The target is a type II toxin-antitoxin system RelE/ParE family toxin from Treponema sp.

Target sequence: MPNTIHYSPEALADMDDTYDYIRFELQNPIAAKNTIDGIRNAIQDLKTLDNIGVKVFLPNGLETAYRFIHFKKYLIFYRQIEHDVFIDRIMHESRDYIRILFGDVIK

Starting minibinder sequence: SRKEKEEKFLKKVKELVKEYEKKTGKKVNVSEEDLKLFVIDYFKFPIDKSDEKTAFAAAKSIPSFQKLPKEVQDKILEYIKKQLQ

Folding the sequences together gives this model.
Amino acid sequence: MPNTIHYSPEALADMDDTYDYIRFELQNPIAAKNTIDGIRNAIQDLKTLDNIGVKVFLPNGLETAYRFIHFKKYLIFYRQIEHDVFIDRIMHESRDYIRILFGDVIK
Amino acid sequence: SRKEKEEKFLKKVKELVKEYEKKTGKKVNVSEEDLKLFVIDYFKFPIDKSDEKTAFAAAKSIPSFQKLPKEVQDKILEYIKKQLQ
């Protein structure tokens, strides 16, 4: 039975921001479309493939509830509970994603 | 606010760990950072936790929760249940 994919509002905004950056800042409409399509296709793999993502650990070694998959230089952060996959955030690998995801409570 | 709910929940989780340690004489091998991570992971789940079954599934799926002794886990789940209407 395939998994159900759920997008957070933040993940949808992340995709819009990614598209806008490539399309308008980098002036590359073809790459913008290809990047968003690639991210969507990578996410579709989570419908049928469990546990393919890399576990996310804090710098102190603690395991978080997150995993990520890649498309090119973009990381797709998600959590899975049973047959439900929750896409939380999508961001470029160069960003400080630990601080973005956990910074309010972690030193 | 969400920050206030997180702080209240973290305070309760710490209390339950301390109560367990007093009752059993055993130390729970988790740091304050483990407990903070559990609370963050729990409240960041984009799943509707207004239902007991869903809230329990969310908590049980979190690695830092899974490190806790079963008795502590059960008391945390009881607290979550009491916070639901």
């Amino acid at each position: 039975m395939p998994n159900t994919i759920h997008y957070s509002p933040e993940a949808l905004a992340d995709m819009d921001d990614t598209y806008d950056y490539i399309r308008f800042e980098l002036q590359n409409p073809i790459a913008a479309k290809n990047t968003i399509d690639g991210i969507r296709n990578a996410i579709q793999d989570l419908k049928t493939l469990d546990n393919i993502g890399v576990k996310v650990f804090l710098p102190n070694g603690l395991e978080t509830a997150y995993r990520f998959i890649h498309f090119k230089k973009y990381l797709i952060f998600y959590r899975q509970i049973e047959h439900d996959v929750f896409i939380d955030r999508i961001m470029h690998e160069s960003r400080d994603y630990i601080r973005i995801l956990f910074g309010d409570v972690i030193k | 606010s969400r920050k206030e709910k997180e702080e209240k929940f973290l305070k309760k989780v710490k209390e339950l760990v301390k109560e367990y340690e007093k009752k059993t004489g055993k130390k729970v091998n988790v740091s304050e950072e483990d407990l903070k991570l559990f609370v963050i992971d729990y409240f960041k789940f984009p799943i509707d936790k207004s239902d007991e079954k869903t809230a329990f599934a969310a908590a049980k799926s979190i690695p830092s929760f899974q490190k806790l002794p079963k008795e502590v886990q059960d008391k945390i789940l009881e607290y979550i249940k009491k916070q639901l209407q």

All structures and binding changes here come from a computational model judging predicted interfaces, and none is measured.

## Candidate 1: P63V

The starting design is the first parent. Its Pro63, in helix 4, rests against the target's loop residues Glu63, Thr64 and Ala65. P63V on the target: probable severe impairment. The model finds no reliable binding pose. Proline's compact ring and constrained backbone may suit this loop in a way that branched valine cannot.

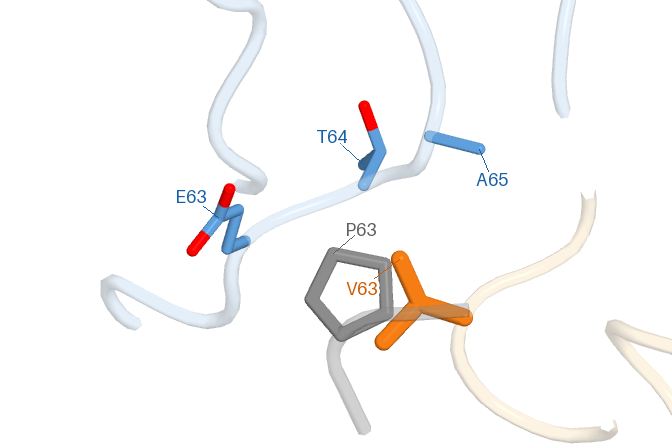
P63V near target Glu63, Thr64 and Ala65, with the old side chain gray, the new one orange and target residues blue. The close-ups each come from a single predicted structure, whose polar contacts are dashed; the discussion ignores those that don't recur across predictions.

## Candidate 2: L37K, I47Q, A58P

Binder Leu37, in helix 2, packs against target Leu58, Leu62, Thr64 and Phe102. The binder's loop residue Ile47 lies on target Phe86, and its helix 3 residue Ala58 grazes target Ile81. What these mutations do to predicted binding is weaken it greatly. The pose shifts, Lys37 and Gln47 hold no steady contact, and Pro58 only brushes target Leu62. Polar replacements for two hydrophobic contacts could be responsible, as could proline within a helix.

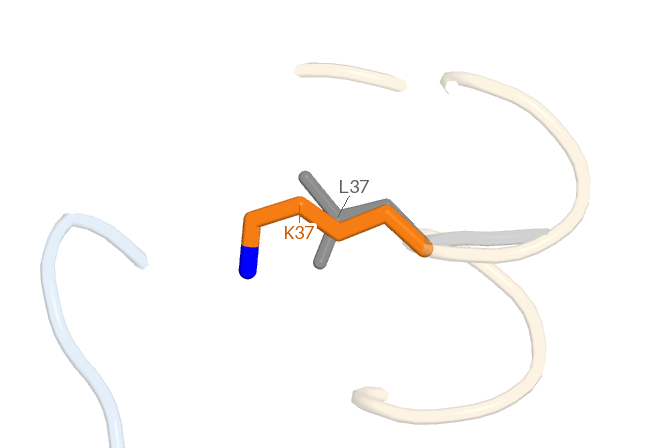
L37K, with the old binder laid onto the new pose and no target residue close enough to draw.

## Candidate 3: P46H

Pro46, in the binder loop after helix 2, packs on Phe86 in a target strand. The P46H variant is expected to keep roughly the parent's affinity. His46 just reaches target Pro9, and neither it nor binder Ile47 packs on Phe86. Those contacts seem dispensable here, and the parent stays.

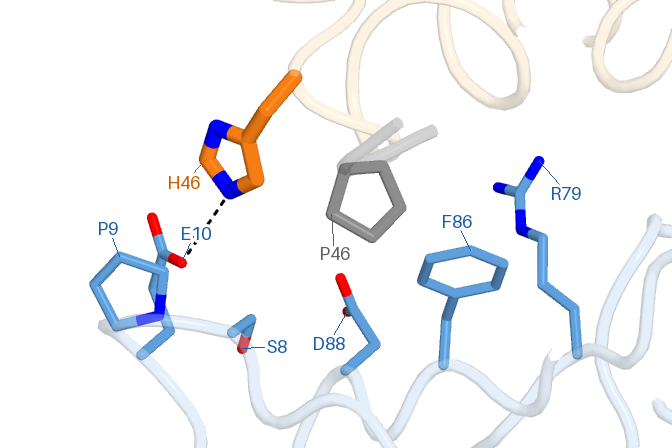
P46H amid target residues including Pro9, Arg79 and Phe86.

## Candidate 4: E33R, L37I, K44I

All three positions lie in binder helix 2. Glu33 skims target Asn60 and Leu62, Leu37 occupies its largely hydrophobic patch, and Lys44 packs on target Tyr66 while its backbone hydrogen-bonds to target Arg79. The thing to know about this combination is that it sharply weakens the modelled interaction. No convincing pose emerges. A charge reversal and two β-branched side chains arrive together, so the cause is unresolved.

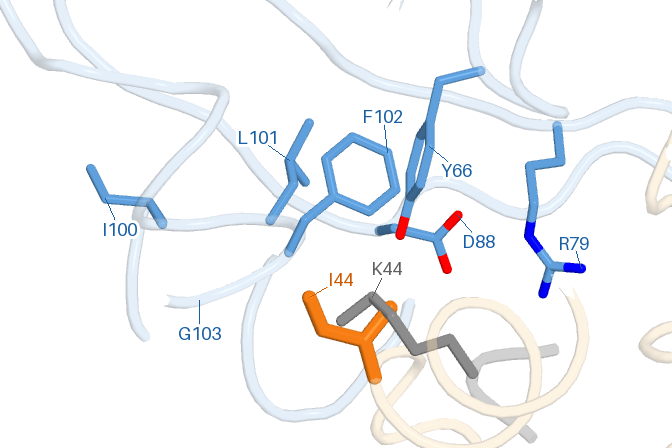
K44I with target residues including Tyr66, Arg79, Asp88 and Leu101.

## Candidate 5: K44W, F45E, P63Y

In the parent, Lys44 meets target Tyr66 and Arg79, the loop residue Phe45 packs on Arg79, and Pro63 sits against target Glu63 through Ala65. This candidate, compared with the parent, is predicted to reduce affinity drastically. The model cannot place it with confidence. Losing Pro63 might suffice, given P63V, though bulky Trp44 and charged Glu45 may contribute.

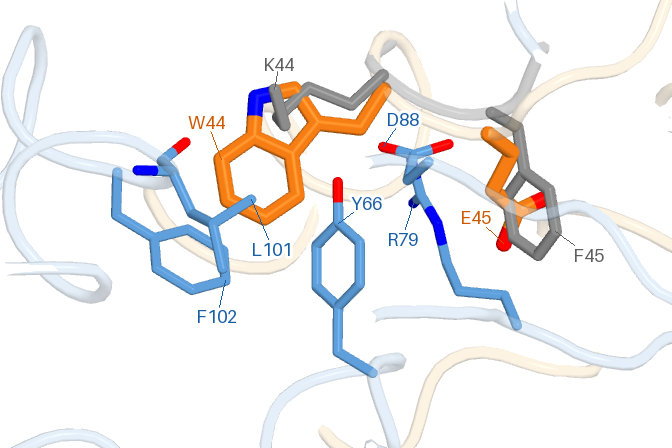
K44W and F45E, laid onto the parent's pose, near target Tyr66, Arg79, Asp88, Leu101 and Phe102.

## Candidate 6: L37F

This mutation changes only binder Leu37, which touches target Leu58, Leu62, Thr64 and Phe102. L37F on the target: a large predicted impairment. There is no dependable pose. Phenylalanine is also hydrophobic, so shape probably matters here, with a broad, rigid ring fitting poorly where leucine fits.

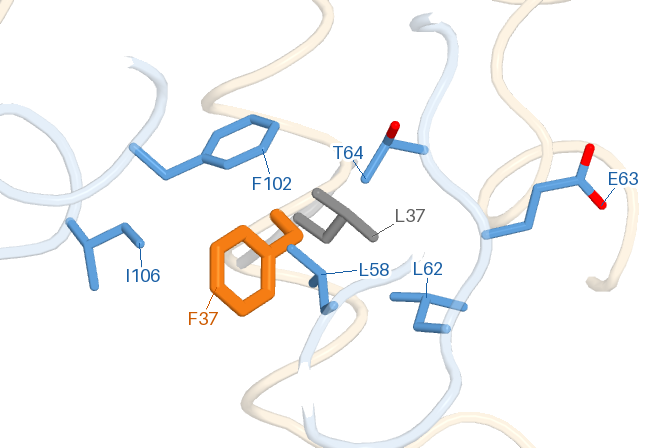
L37F among target residues including Leu58, Leu62, Thr64 and Phe102.

## Candidate 7: E33P, K44R, F45L

Binder Glu33 lightly touches target Asn60 and Leu62, Lys44 contacts Tyr66 and Arg79, and Phe45 leans on Arg79. What the trio does to computed binding is weaken it. Pro33 keeps the same faint contacts, Arg44 trades lysine's contacts for a hydrogen bond to the backbone of target Phe102, and Leu45 packs on Arg79 and Ile81. Binder Pro46 also reaches target Ser8. Helix strain from Pro33 or the lost contacts at position 44 may outweigh these additions.

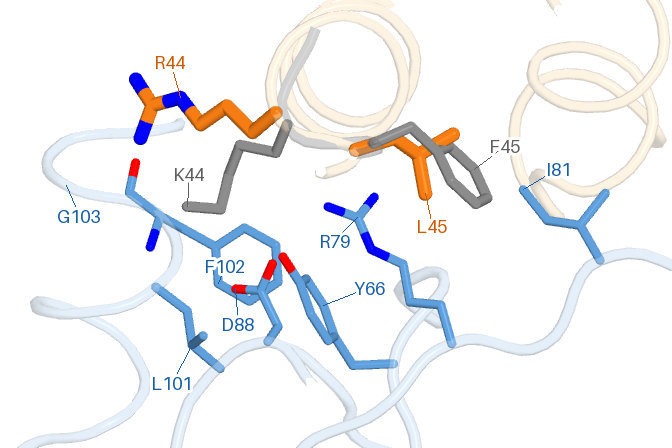
K44R and F45L near target residues including Tyr66, Arg79, Ile81 and Phe102.

## Candidate 8: K36Q

Lys36, in binder helix 2, makes only glancing contact with the target's loop residue Val105. The K36Q variant is predicted to retain about the parent's affinity. Gln36 has no lasting contact, while binder Lys44 picks up packing on target Leu101. Position 36 looks peripheral, with its positive charge contributing little.

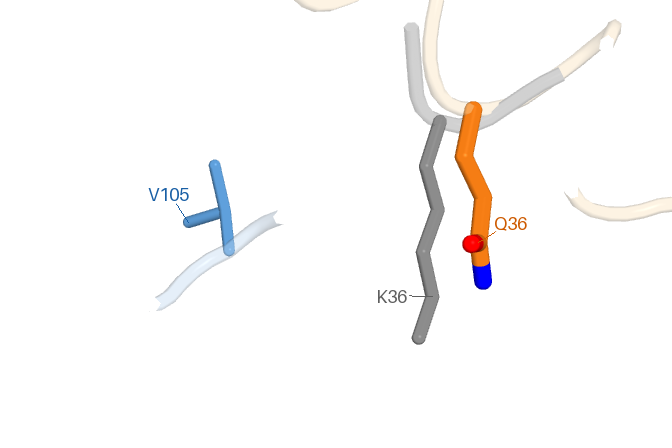
K36Q beside target Val105.

## Candidate 9: E33D

Binder Glu33 sits at the fringe of target Asn60 and Leu62. The thing to know about E33D is that it leaves the modelled interaction essentially alone. Asp33 packs on target Ile106 instead. Shortening the side chain while keeping its charge probably just exchanges minor contacts, and the mutation is not retained.

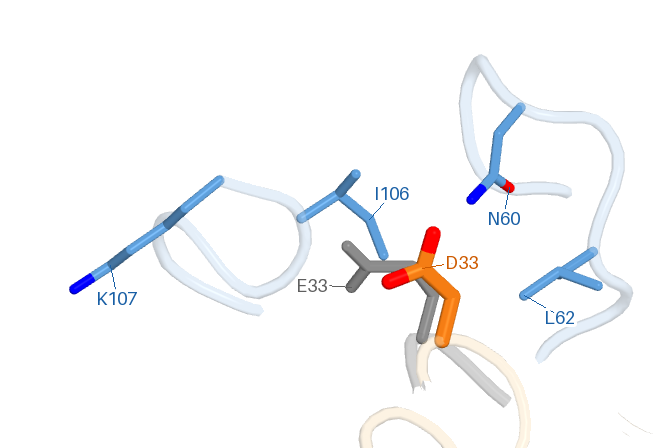
E33D near target Asn60, Leu62, Ile106 and Lys107.

## Candidate 10: K36L, L37Q, D41L

Binder Lys36 grazes target Val105, and Leu37 sits among Leu58, Leu62, Thr64 and Phe102. Asp41, also in helix 2, packs on target Ala65 and hydrogen-bonds to its backbone, while its own backbone bonds to target Arg79. This set, compared with the parent, is predicted to reduce affinity steeply. No credible pose is found. Gln37 brings a polar group to a greasy patch, and leucine's side chain cannot hydrogen-bond to Ala65; either could be costly.

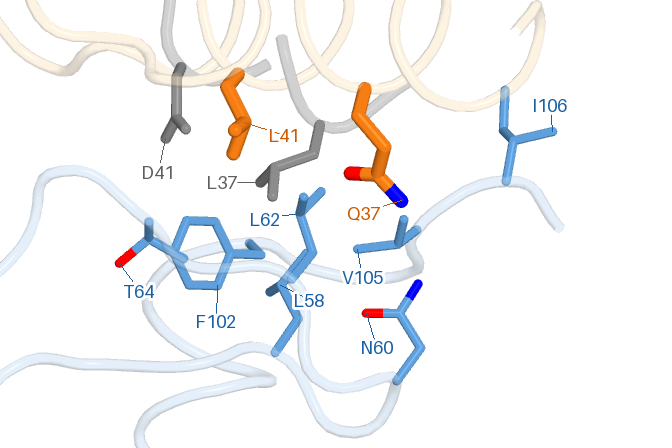
L37Q and D41L with target residues including Leu58, Leu62, Thr64 and Phe102.

## Candidate 11: D41E

Binder Asp41 packs against target Ala65 and forms hydrogen bonds with that residue's backbone and with Arg79. D41E on the target: probable improvement. Glu41 keeps these interactions and adds packing on target Thr64 and Phe102. Binder Lys44 also gains target Leu101, and Phe45 gains Phe86. The extra methylene probably lets the side chain cover more surface while its carboxylate still reaches Ala65. This candidate becomes the parent.

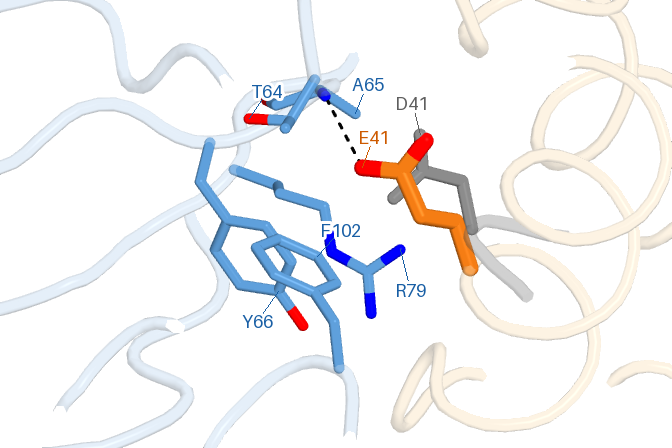
D41E among target Thr64, Ala65, Tyr66, Arg79 and Phe102.

## Candidate 12: L37A

In the new parent, Leu37 still packs on target Leu58, Leu62, Thr64 and Phe102. What L37A does to predicted binding is weaken it. Ala37 only brushes Leu58, Leu62, Phe102 and Val105. Binder Glu41 loses its packing on target Ala65, and Lys44 loses Leu101, although Lys36 gains Val105 and binder Ser64 gains Leu62. Alanine likely underfills the patch, which together with L37F suggests a narrow size preference.

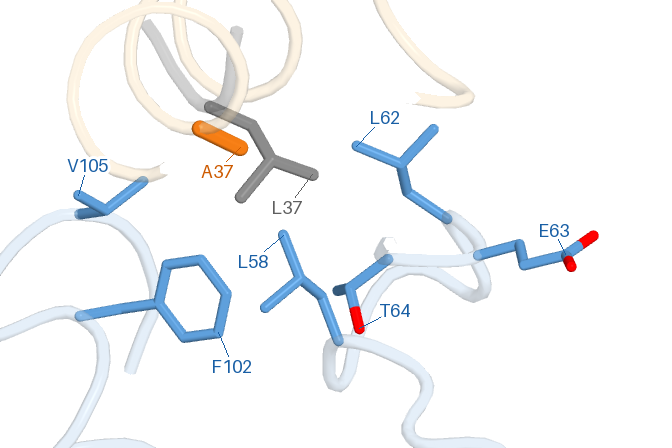
L37A with target residues including Leu58, Leu62, Phe102 and Val105.

## Candidate 13: D34E

Asp34, in binder helix 2, packs against target Leu62. The D34E variant is expected to match the parent's affinity fairly closely. Glu34 touches the same leucine, while binder Ile40 slips off target Phe102. Unlike at position 41, the longer acid finds no new partner, which may explain the lack of gain. The parent keeps Asp34.

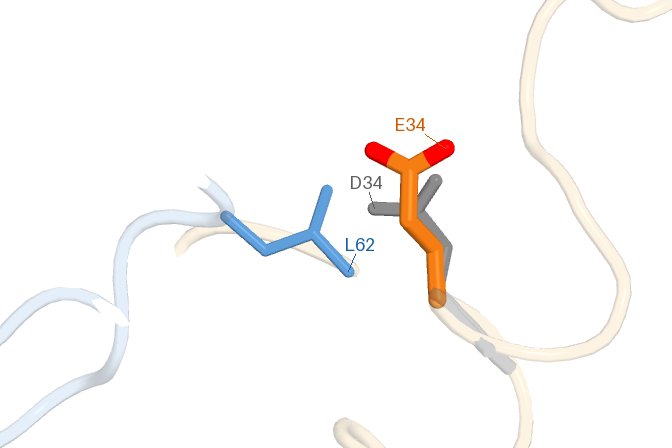
D34E beside target Leu62.

## Candidate 14: L37M, K44Y, F45Y

The parent's Leu37 fills the patch around target Leu58 and Phe102, Lys44 packs on target Leu101, and Phe45 lies against target Arg79, Ile81 and Phe86. The thing to know about these mutations is that they greatly weaken the computed interaction. The pose becomes uncertain. Methionine may miss leucine's branched fit, or either tyrosine may crowd the interface, but the effects cannot be separated.

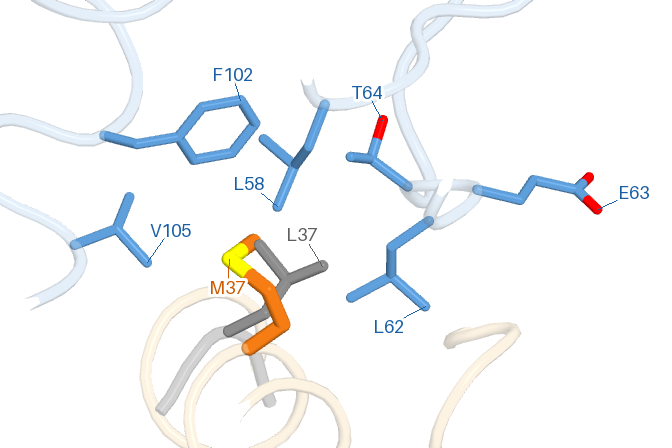
L37M among target residues including Leu58, Leu62, Thr64 and Phe102.

## Candidate 15: K36H, I40L, K67Y

In binder helix 2, Lys36 skims target Val105 and Ile40 packs on Phe102 and Val105; in helix 4, Lys67 grazes target Leu62. This candidate, compared with the parent, is predicted to reduce affinity substantially. Yet His36 packs on Val105, Leu40 keeps isoleucine's partners, Tyr67 hydrogen-bonds to target Glu63, and binder Glu33 bonds to target Asn60. Meanwhile Glu41 loses Phe102 and Lys44 loses Leu101, contacts that arrived with D41E. That may matter, but the contacts do not fully explain so large a drop.

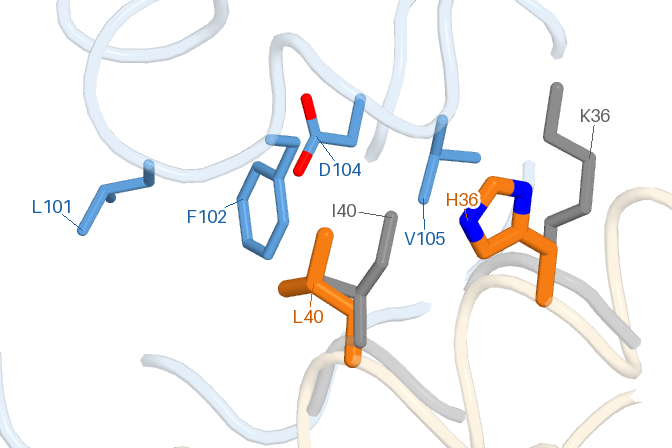
I40L and K36H near target Leu101, Phe102, Asp104 and Val105.

## Candidate 16: I47A, D48E, K49F

These mutations fall in the binder loop after helix 2, where Ile47 packs on target Phe86, and Asp48 and Lys49 have no steady partner. I47A, D48E and K49F on the target: probable improvement. Phe49 now packs on Phe86, Ala47 and Glu48 make no consistent contact, and binder Ser61 loses target Ile81. An aromatic ring may cover Phe86 better than isoleucine does, although no candidate isolates K49F. All three mutations are carried forward.

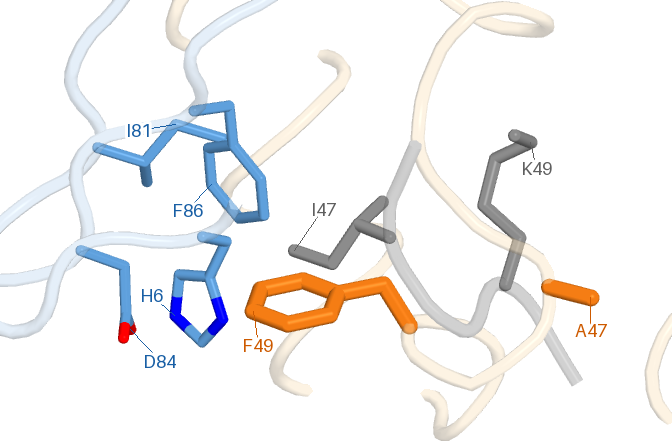
K49F and I47A near target His6, Ile81, Asp84 and Phe86.

## The final design

Candidate 16 is the best overall, combining D41E, I47A, D48E and K49F. Its modelled interface is confident, and its predicted binding is far better than the starting design's.

Final sequence: SRKEKEEKFLKKVKELVKEYEKKTGKKVNVSEEDLKLFVIEYFKFPAEFSDEKTAFAAAKSIPSFQKLPKEVQDKILEYIKKQLQ

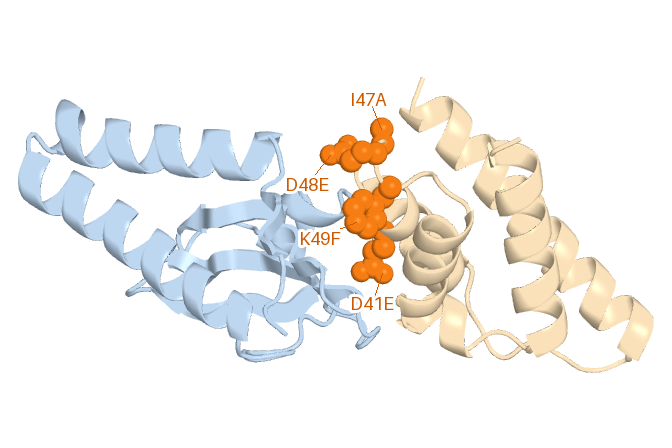
The final complex, with the target pale blue, the binder pale orange and side chains that differ from the start as orange spheres.

## What this target wants

The predictions favor an interface built on binder helix 2. Leucine suits position 37, against target Leu58, Thr64 and Phe102, with Ile40 nearby covering Phe102 and Val105. Position 41 favors glutamate, which hydrogen-bonds to the backbone of target Ala65 and packs more broadly than aspartate. Lys44 ends up packing on target Tyr66, forming a salt bridge with Asp88 and hydrogen-bonding to the backbone of Leu101. It seems worth keeping, though it is only ever replaced alongside other mutations.

Beyond that helix, the predictions favor nonpolar cover for target Ile81 and Phe86, supplied by binder Phe45, Pro46 and Phe49, and proline at binder position 63 against target Glu63 through Ala65. Binder positions 33, 34, 36 and 46 tolerate the single mutations tried, without predicted gain.

The clearest things to avoid are phenylalanine or alanine at binder position 37 and valine at 63, each of which lowers predicted affinity alone. Polar residues at 37, leucine at 41 and aromatic residues at 44 also look risky, though that evidence comes only from combinations.